The target is ribosomal protein L9 from Pseudomonas, a component of the large (50S) ribosomal subunit; the sequence used may cover just one domain. The site is a patch of loops bordered by short strands and helices, and the binder is a 123-residue nanobody.

Target sequence: DSRAAQLAELEVTITATAGDEGKLFGSIGTHDIADALTASGVEVQKSEVRLPNGTIRNVGEFDVAVHLHAEVEATVRVVVVAA

Starting nanobody: QVKLEESGGGSVQAGGSLRLSCAASGHIGRRITWGWFRQVPGKEREGVARIDVDDGDTWYADSVRDRFTISQDNAKNTVYLQMNSLKLEDTAIYYCTLVGEDESDPGDYYMVWGQGTQVTVSS

Predicted structure:
């Protein structure tokens, strides 16, 4: 899948409101990540994004799995920064 | 479907106080975080205060620290913002938010916004 090759080289940055310790006012879930990837040029649905430990609640760098097909998976770097 | 209803906004002279309320109704799943944001026309919304439902941990923007107090009443599904020593620069539309968990879609949370309530501080 050509999307897997595109995702392997992709890093997306998501800006969110955070407190002084880096904890978010909201959360970054599968939908937010899919939207960021789609906006960067690779069409991804939230059902393809995997967050087995739940949503992201802090600023930082996260490696997120994207399941494109039953046996095709890519990992994308998601950077969450404070607004 | 969760709905948030703000109340308590209005006009007040500088140095005065107002208390905003925001009540949640509908199918409220597990509540995670209440927040208050504000927006001055022409500017981005900014976070004002946040309270975590489970442990009561709070956060305040520097511009309102020691003047505003966020609190919650779990029995009424309500969050409050007590605003004391109001200044002209506190004039804005204030929005409450609720972050909640949807157990049917793991890794997905919802964030709901109120319609906003105007706070106007005059000299």
């Amino acid at each position: 899948d050509s999307r897997a090759a595109q995702l392997a080289e992709l890093e997306v940055t998501i800006t969110a409101t955070a407190g002084d310790e880096g904890k978010l006012f909201g959360s970054i879930g599968t939908h937010d990540i899919a939207d960021a990837l789609t906006a960067s040029g690779v069409e991804v649905q939230k059902s393809e994004v995997r967050l087995p430990n739940g949503t992201i609640r802090n600023v930082g760098e996260f490696d997120v799995a994207v399941h494109l097909h039953a046996e095709v998976e890519a990992t994308v770097r998601v950077v969450v920064v404070a607004a | 479907q969760v709905k948030l209803e703000e109340s308590g906004g209005g006009s007040v002279q500088a140095g005065g106080s107002l208390r905003l309320s925001c009540a949640a109704s509908g199918h409220i799943g597990r509540r995670i975080t209440w927040g208050w944001f504000r927006q001055v026309p022409g500017k981005e919304r900014e976070g004002v205060a946040r309270i975590d439902v489970d442990d009561g941990d709070t956060w305040y923007a520097d511009s309102v620290r020691d003047r505003f107090t966020i609190s919650q009443d779990n029995a009424k599904n309500t969050v409050y913002l007590q605003m004391n020593s109001l200044k002209l620069e506190d004039t804005a539309i204030y929005y409450c938010t609720l972050v909640g968990e949807d157990e049917s879609d793991p890794g997905d949370y919802y964030m709901v916004w109120g319609q906003g309530t105007q706070v106007t501080v005059s000299s």

Numbering runs sequentially along each chain, not by an antibody scheme. At the start, the binder's framework and CDR2 lie against the target's Phe25, its CDR1 reaches the target's Arg57, and its CDR3 extends to the target's Lys46. All structures and outcomes here come from a prediction model, and real binding may differ. Each round mutates the binder and compares it with the incumbent, the best design so far.

## Round 1: D105E/Y109F

In CDR3, Asp105 forms a salt bridge with the target's Lys46, and Tyr109 rests on the target's Ser27 and Thr55. What happens when D105E/Y109F lengthens the acid and removes the ring's hydroxyl?

Result: The pair is predicted to weaken binding, so the starting design stays. The variant has no reliable pose, leaving it unclear which of these conservative changes matters.

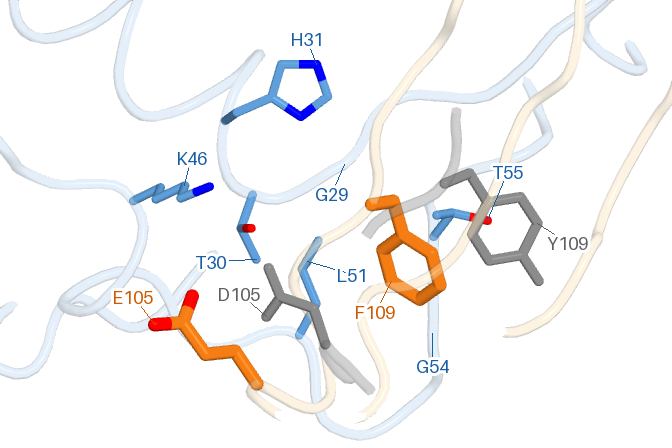
D105E/Y109F near the target's Lys46 and Thr55, with old side chains gray, new ones orange and target residues blue. Only one of the repeated predictions is pictured each time, with dashes for its possible hydrogen bonds; the text follows the consensus of the predictions, so the two can differ.

## Round 2: R50S/G107P

The binder's Arg50, in CDR2, pairs with the target's Glu21, hydrogen-bonds to its Lys23 backbone and lies against its Lys23 and Phe25. CDR3's Gly107 only grazes the target around Thr30 and Leu51. How does R50S/G107P fare?

Result: Computed binding goes down, and the model cannot place the binder with confidence. Serine may be too short to replace arginine's contacts, or proline may constrain the loop.

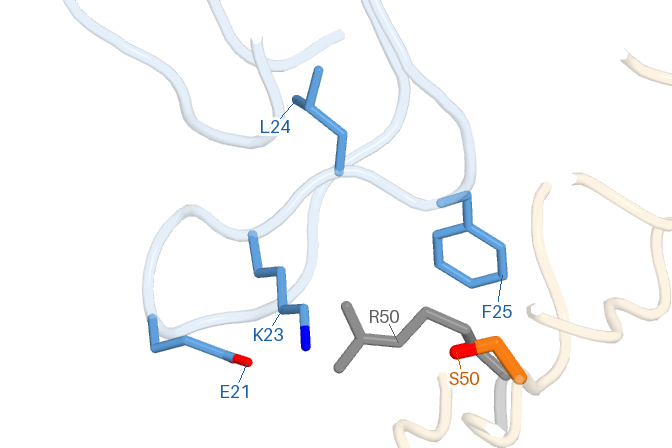
R50S by the target's Glu21, Lys23 and Phe25, with the variant laid onto the earlier pose.

## Round 3: M111H

Met111 in CDR3 just brushes the target's Gly26. What does M111H, a polar ring in place of a flexible chain, do here?

Result: The variant is predicted to bind more weakly, and its pose is uncertain. So faint an original contact does not explain the loss.

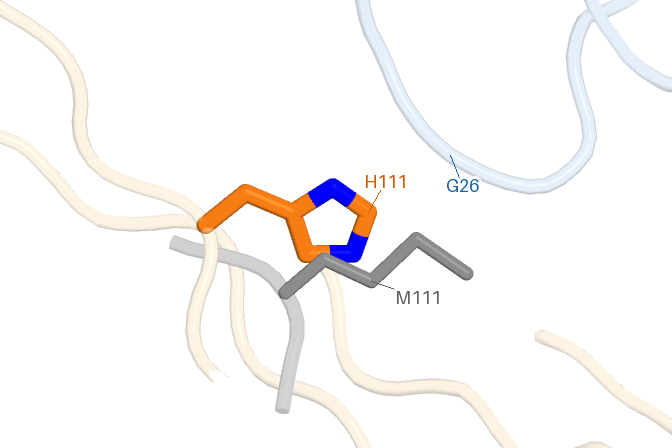
M111H beside the target's Gly26.

## Round 4: D108S/Y109E

The binder's Asp108 also pairs with the target's Lys46, while Tyr109 covers the target's Ser27 and Thr55. What if D108S/Y109E moves the negative charge one position along?

Result: This is predicted to weaken binding, again without a dependable pose. Losing either the salt bridge or the ring's packing could be responsible. The starting design remains the incumbent.

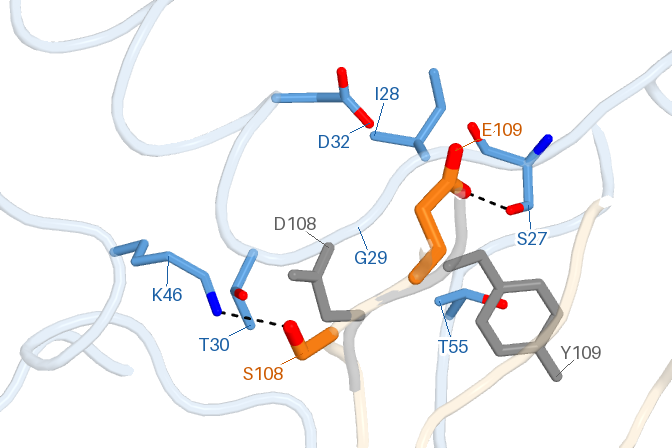
D108S/Y109E near the target's Ser27, Lys46 and Thr55.

## Round 5: D52N/W59L

In CDR2, Asp52 forms a salt bridge with the target's Lys23, and Trp59 sits on the target's Gly19 and Phe25. What follows when D52N/W59L removes a charge and shrinks a hydrophobic side chain?

Result: Computed binding goes up, and both mutations are kept. Leu59 fits against the target's Gly19, Asp20, Lys23 and Phe25, while Asn52 grazes the target's Arg57. The binder's Asp57 takes over the bridge to Lys23, and its Arg65 pairs with Asp20. Its Arg50 loses Glu21 but hydrogen-bonds to the target's Leu24 backbone, and its Thr33 releases the target's Arg57. The smaller leucine may let this face settle closer.

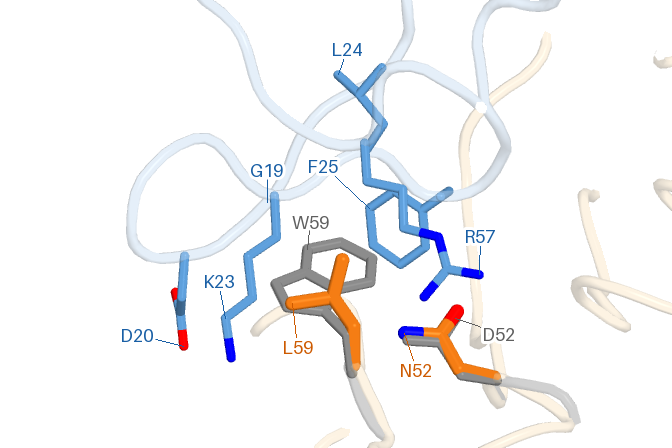
D52N/W59L by the target's Asp20, Lys23, Phe25 and Arg57, with the old binder laid onto the new pose.

## Round 6: V99D/Y109N

In this incumbent, CDR3's Val99 hardly reaches the target's Ser27 and Thr55, while Tyr109 lies on the target's Gly29, Leu51, Gly54 and Thr55. How does V99D/Y109N, with two short polar side chains, compare?

Result: It is predicted to bind more tightly and becomes the incumbent. Both new residues hydrogen-bond to the target's Ser27, and Asn109 still touches Thr55. The binder's Thr33 and Asn52 gain hydrogen bonds to the target's Arg57. The loop around Ser27 seems to suit polar partners, though neither mutation can be credited alone.

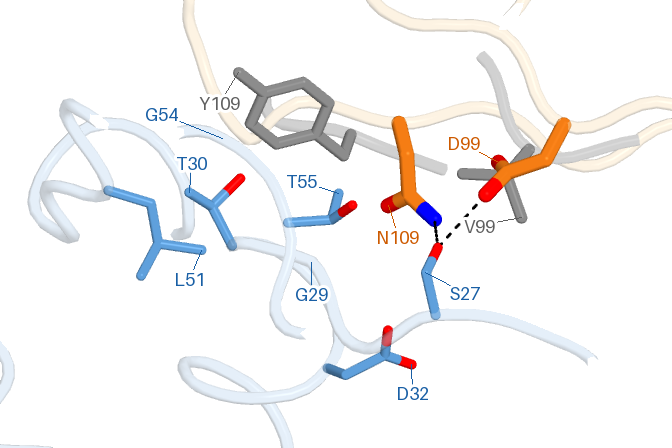
V99D/Y109N around the target's Ser27, Gly29 and Thr55.

## Round 7: L59R/G107R

The binder's Leu59 nestles among the target's Gly19, Asp20, Lys23 and Phe25, and Gly107 now hydrogen-bonds through its backbone to the target's Thr30. What do two long, positive side chains, L59R/G107R, bring?

Result: Computed binding drops sharply, and no trustworthy pose emerges. Either arginine could crowd its surroundings, and Arg59 might also be repelled by the target's Lys23.

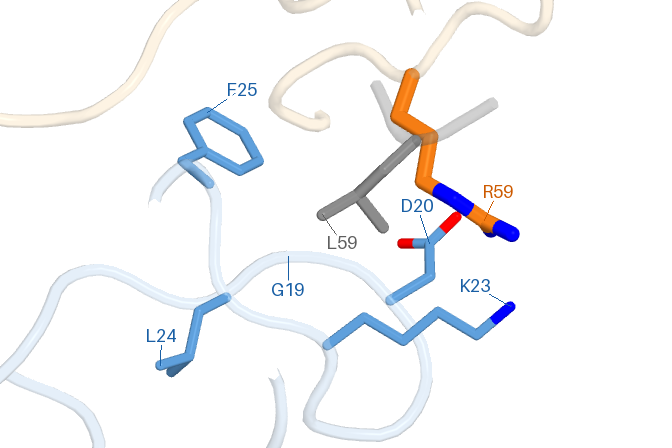
L59R among the target's Gly19, Asp20, Lys23 and Phe25.

## Round 8: L59W/P106G

Leu59 occupies the same niche, and CDR3's Pro106 leans on the target's Pro52. What happens when L59W/P106G restores tryptophan and loosens the loop?

Result: The change is predicted to weaken binding. The pose shifts, Trp59 retains only Phe25, and Gly106 makes little contact. Despite some new packing elsewhere, hydrogen bonds to the target's Leu24 and Arg57 vanish. The large ring may be displacing the binder.

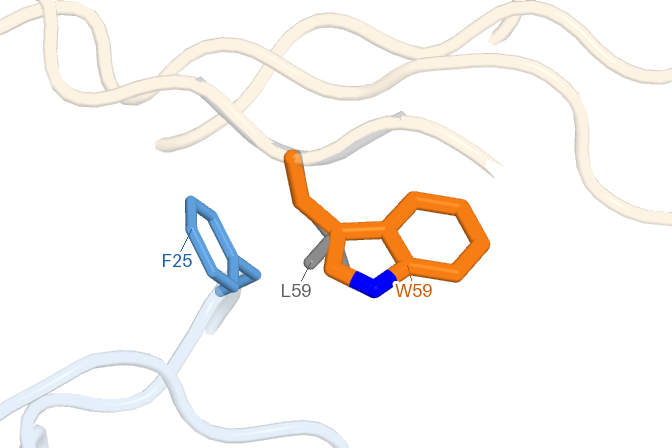
L59W at the target's Phe25, with the old binder laid onto the new pose.

## Round 9: D57W/M111Y

The binder's Asp57 pairs with the target's Lys23, and Met111 skims the target's Gly26. How do two aromatic replacements, D57W/M111Y, perform?

Result: The variant is predicted to bind much more weakly. Neither ring finds a lasting contact, and hydrogen bonds to the target's Leu24 and Arg57 are lost. Giving up the salt bridge is a plausible cause, although position 111 may contribute.

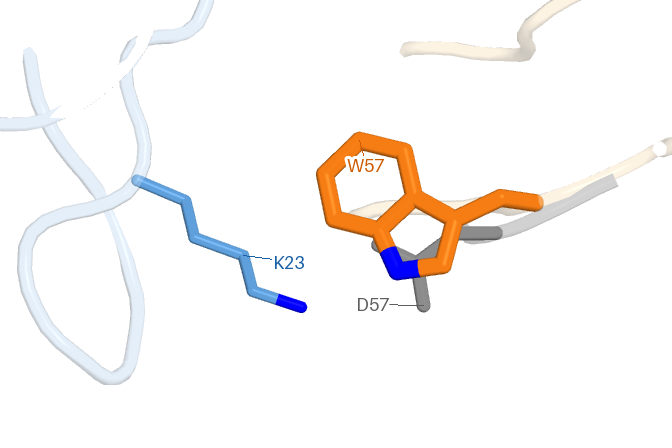
D57W beside the target's Lys23.

## Round 10: L59F/D99T

Leu59 still lies between the target's Gly19 and Phe25, and the binder's Asp99 hydrogen-bonds to the target's Ser27. What about L59F/D99T?

Result: Computed binding falls steeply. Phe59 packs against the target's Gly19, Lys23, Leu24 and Phe25, but Thr99 loses the hydrogen bond. The binder's Asn52 releases the target's Arg57, which now has the binder's Arg31 nearby. Lost hydrogen bonds and like charges may outweigh the packing.

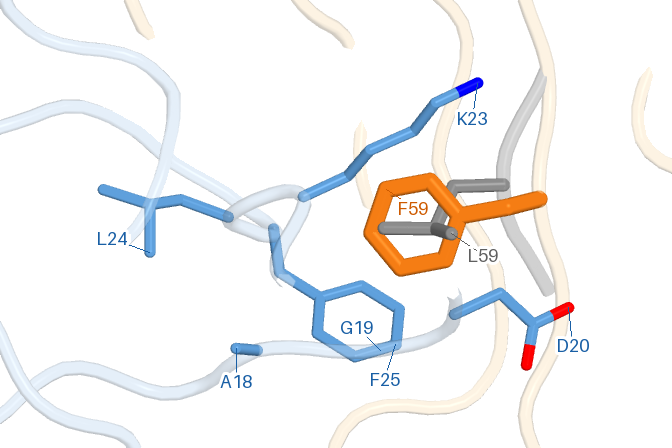
L59F against the target's Gly19, Lys23, Leu24 and Phe25.

## Round 11: D57N/G107Y

The binder's Asp57 holds the target's Lys23, and its Gly107 backbone holds the target's Thr30. What does D57N/G107Y do by neutralizing one and enlarging the other?

Result: It is predicted to weaken binding greatly. Asn57 scarcely meets Lys23, and Tyr107 trades the Thr30 hydrogen bonds for packing on the target's Leu51 and Pro52. New polar contacts from the binder's Asp99 and Asp108 apparently cannot compensate. The incumbent is still the round 6 design.

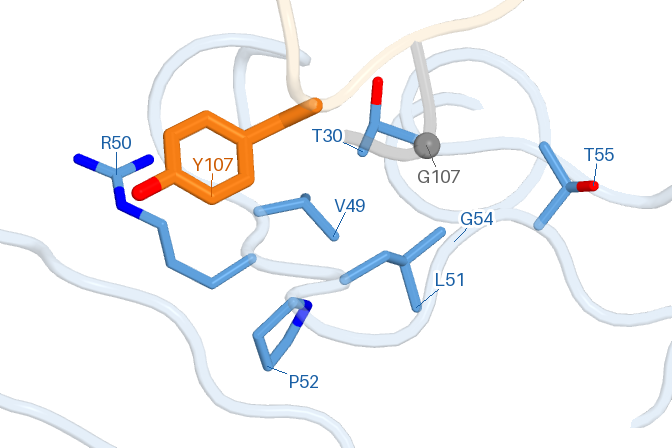
G107Y near the target's Thr30, Leu51 and Pro52.

## Round 12: L59W

The binder's Leu59 contacts the target's Gly19, Asp20, Lys23 and Phe25. What does L59W do on its own?

Result: Computed binding goes down by a wide margin. Trp59 reaches Gly19 and Phe25 but not Asp20 or Lys23, and the binder's Arg50 loses its bond to the target's Leu24 backbone. This single mutation isolates the preference for leucine over tryptophan, probably a matter of shape.

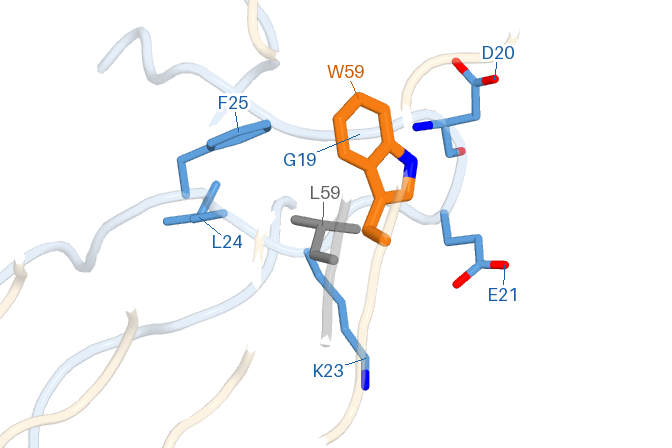
L59W by the target's Gly19, Asp20, Lys23 and Phe25.

## Round 13: T33S/R50W

CDR1's Thr33 hydrogen-bonds to the target's Arg57. The binder's Arg50 bonds to the target's Leu24 backbone and rests on its Phe25. Where does T33S/R50W lead?

Result: The pair is predicted to strengthen binding and is carried forward. Ser33 only brushes the target's Arg57, but Trp50 spreads over Phe25 and Gly26, and the binder's Asp99 adds a bond to the Ser27 backbone. A broad ring plausibly suits this flat, nonpolar patch, though serine's share is unknown.

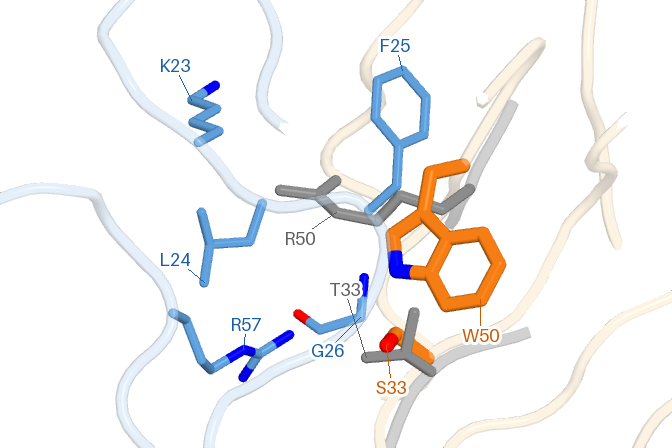
T33S/R50W near the target's Phe25, Gly26 and Arg57.

## Round 14: G107S

The binder's Gly107 makes a backbone-to-backbone hydrogen bond with the target's Thr30. What does a small side chain, G107S, change?

Result: Computed binding goes up, giving a new incumbent. Ser107 keeps that bond and touches the target's Leu51. The binder's Asp102 now pairs with the target's Lys46, and its Asp105 bonds to Thr30, though its Pro106 leaves the target's Pro52. Serine seems to fill a small gap while preserving the backbone contact.

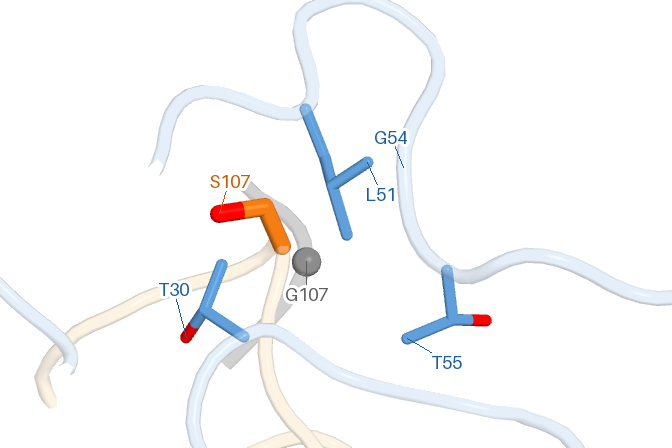
G107S by the target's Thr30 and Leu51.

## Round 15: I32F/S107M

CDR1's Ile32 lightly touches the target's Ser27, Thr55 and Arg57, while Ser107 meets the target's Thr30 and Leu51. How does enlarging both, I32F/S107M, turn out?

Result: The variant is predicted to bind more weakly. Phe32 finds no stable partner. Met107 keeps serine's contacts and reaches the target's Arg50, but the binder's Asn52 and Asp105 lose their hydrogen bonds. The added bulk may disturb neighboring contacts.

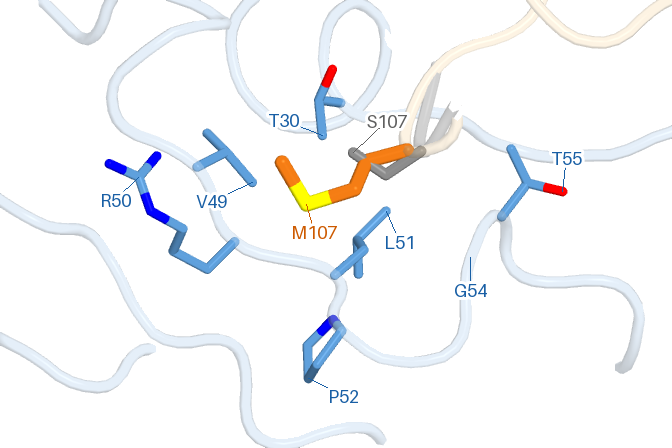
S107M near the target's Thr30, Arg50 and Leu51.

## Round 16: S107D/D108G

Beside Ser107, with its Thr30 and Leu51 contacts, the binder's Asp108 packs on the target's Gly29, hydrogen-bonds to its Thr30 and His31, and pairs with its Lys46. What if S107D/D108G moves the acid back one position?

Result: Computed binding goes down. Asp107 bonds to the target's Leu51 backbone instead of Thr30, Gly108 makes almost no contact, and the binder's Asn109 loses its bond to the Gly29 backbone. Dismantling Asp108's network is the likeliest cost.

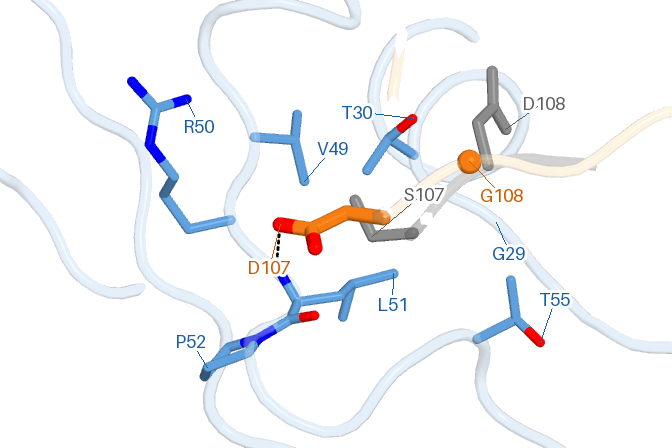
S107D/D108G near the target's Gly29, Thr30 and Leu51.

## Round 17: W50N/P106N

The binder's Trp50 covers the target's Phe25 and Gly26, while Pro106 only grazes the target's Gly54. What comes of placing asparagine at both, W50N/P106N?

Result: The variant is predicted to bind far more weakly. Asn50 touches only Phe25, Asn106 gains nothing, and the binder's Asn52 and Asp105 lose their hydrogen bonds. Reduced cover at position 50 is a likely cause, though proline may also have steadied CDR3.

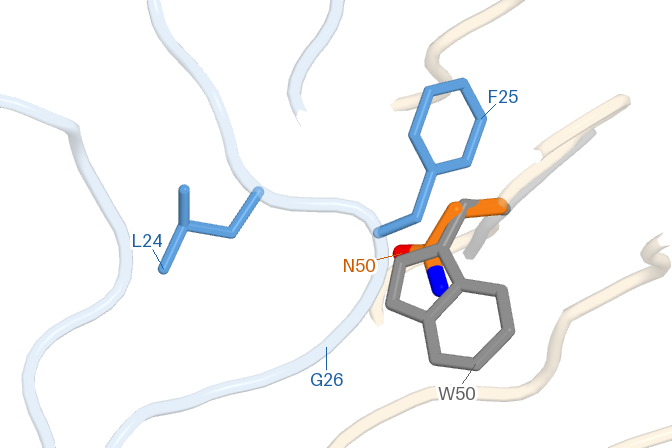
W50N by the target's Leu24, Phe25 and Gly26.

## What the predictions favor

The best design is the round 14 incumbent, carrying T33S/R50W/D52N/W59L/V99D/G107S/Y109N. It has a confidently modelled interface and is predicted to bind much more tightly than the start.

Final nanobody: QVKLEESGGGSVQAGGSLRLSCAASGHIGRRISWGWFRQVPGKEREGVAWINVDDGDTLYADSVRDRFTISQDNAKNTVYLQMNSLKLEDTAIYYCTLDGEDESDPSDNYMVWGQGTQVTVSS

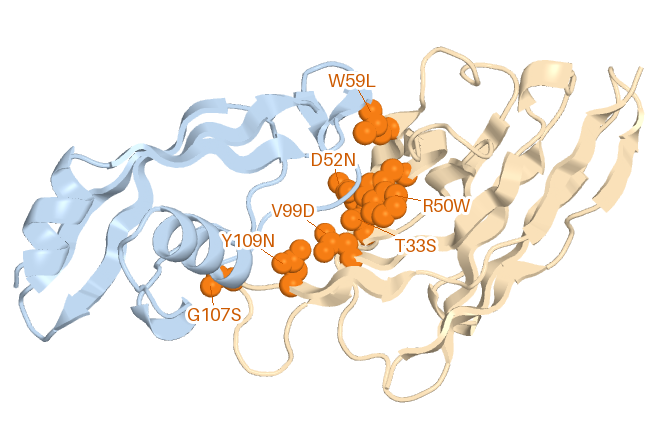
The final complex, with the target pale blue, the binder pale orange and side chains that differ from the start as orange spheres.

The predictions favor hydrophobic cover for the target's Phe25, supplied by the binder's Phe37, a broad Trp50 and a compact Leu59. Around it they favor complementary partners: the binder's Asp57 for the target's Lys23, Arg65 for its Asp20, and Asn52 for its Arg57.

In CDR3 they favor short polar side chains. Asp99 and Asn109 hydrogen-bond to the target's Ser27, Ser107 sits by its Thr30 and Leu51, and Asp108 engages its Thr30, His31 and Lys46, helped by Asp102 and Asp105.

They argue against large side chains at binder positions 59 and 107, small ones at 50, rings at 111, and removing the acids at 57, 99 or 108. The preferences for Leu59 over tryptophan, Ser107 over glycine and Met111 over histidine rest on single mutations; the others are inferred from paired changes and modelled contacts.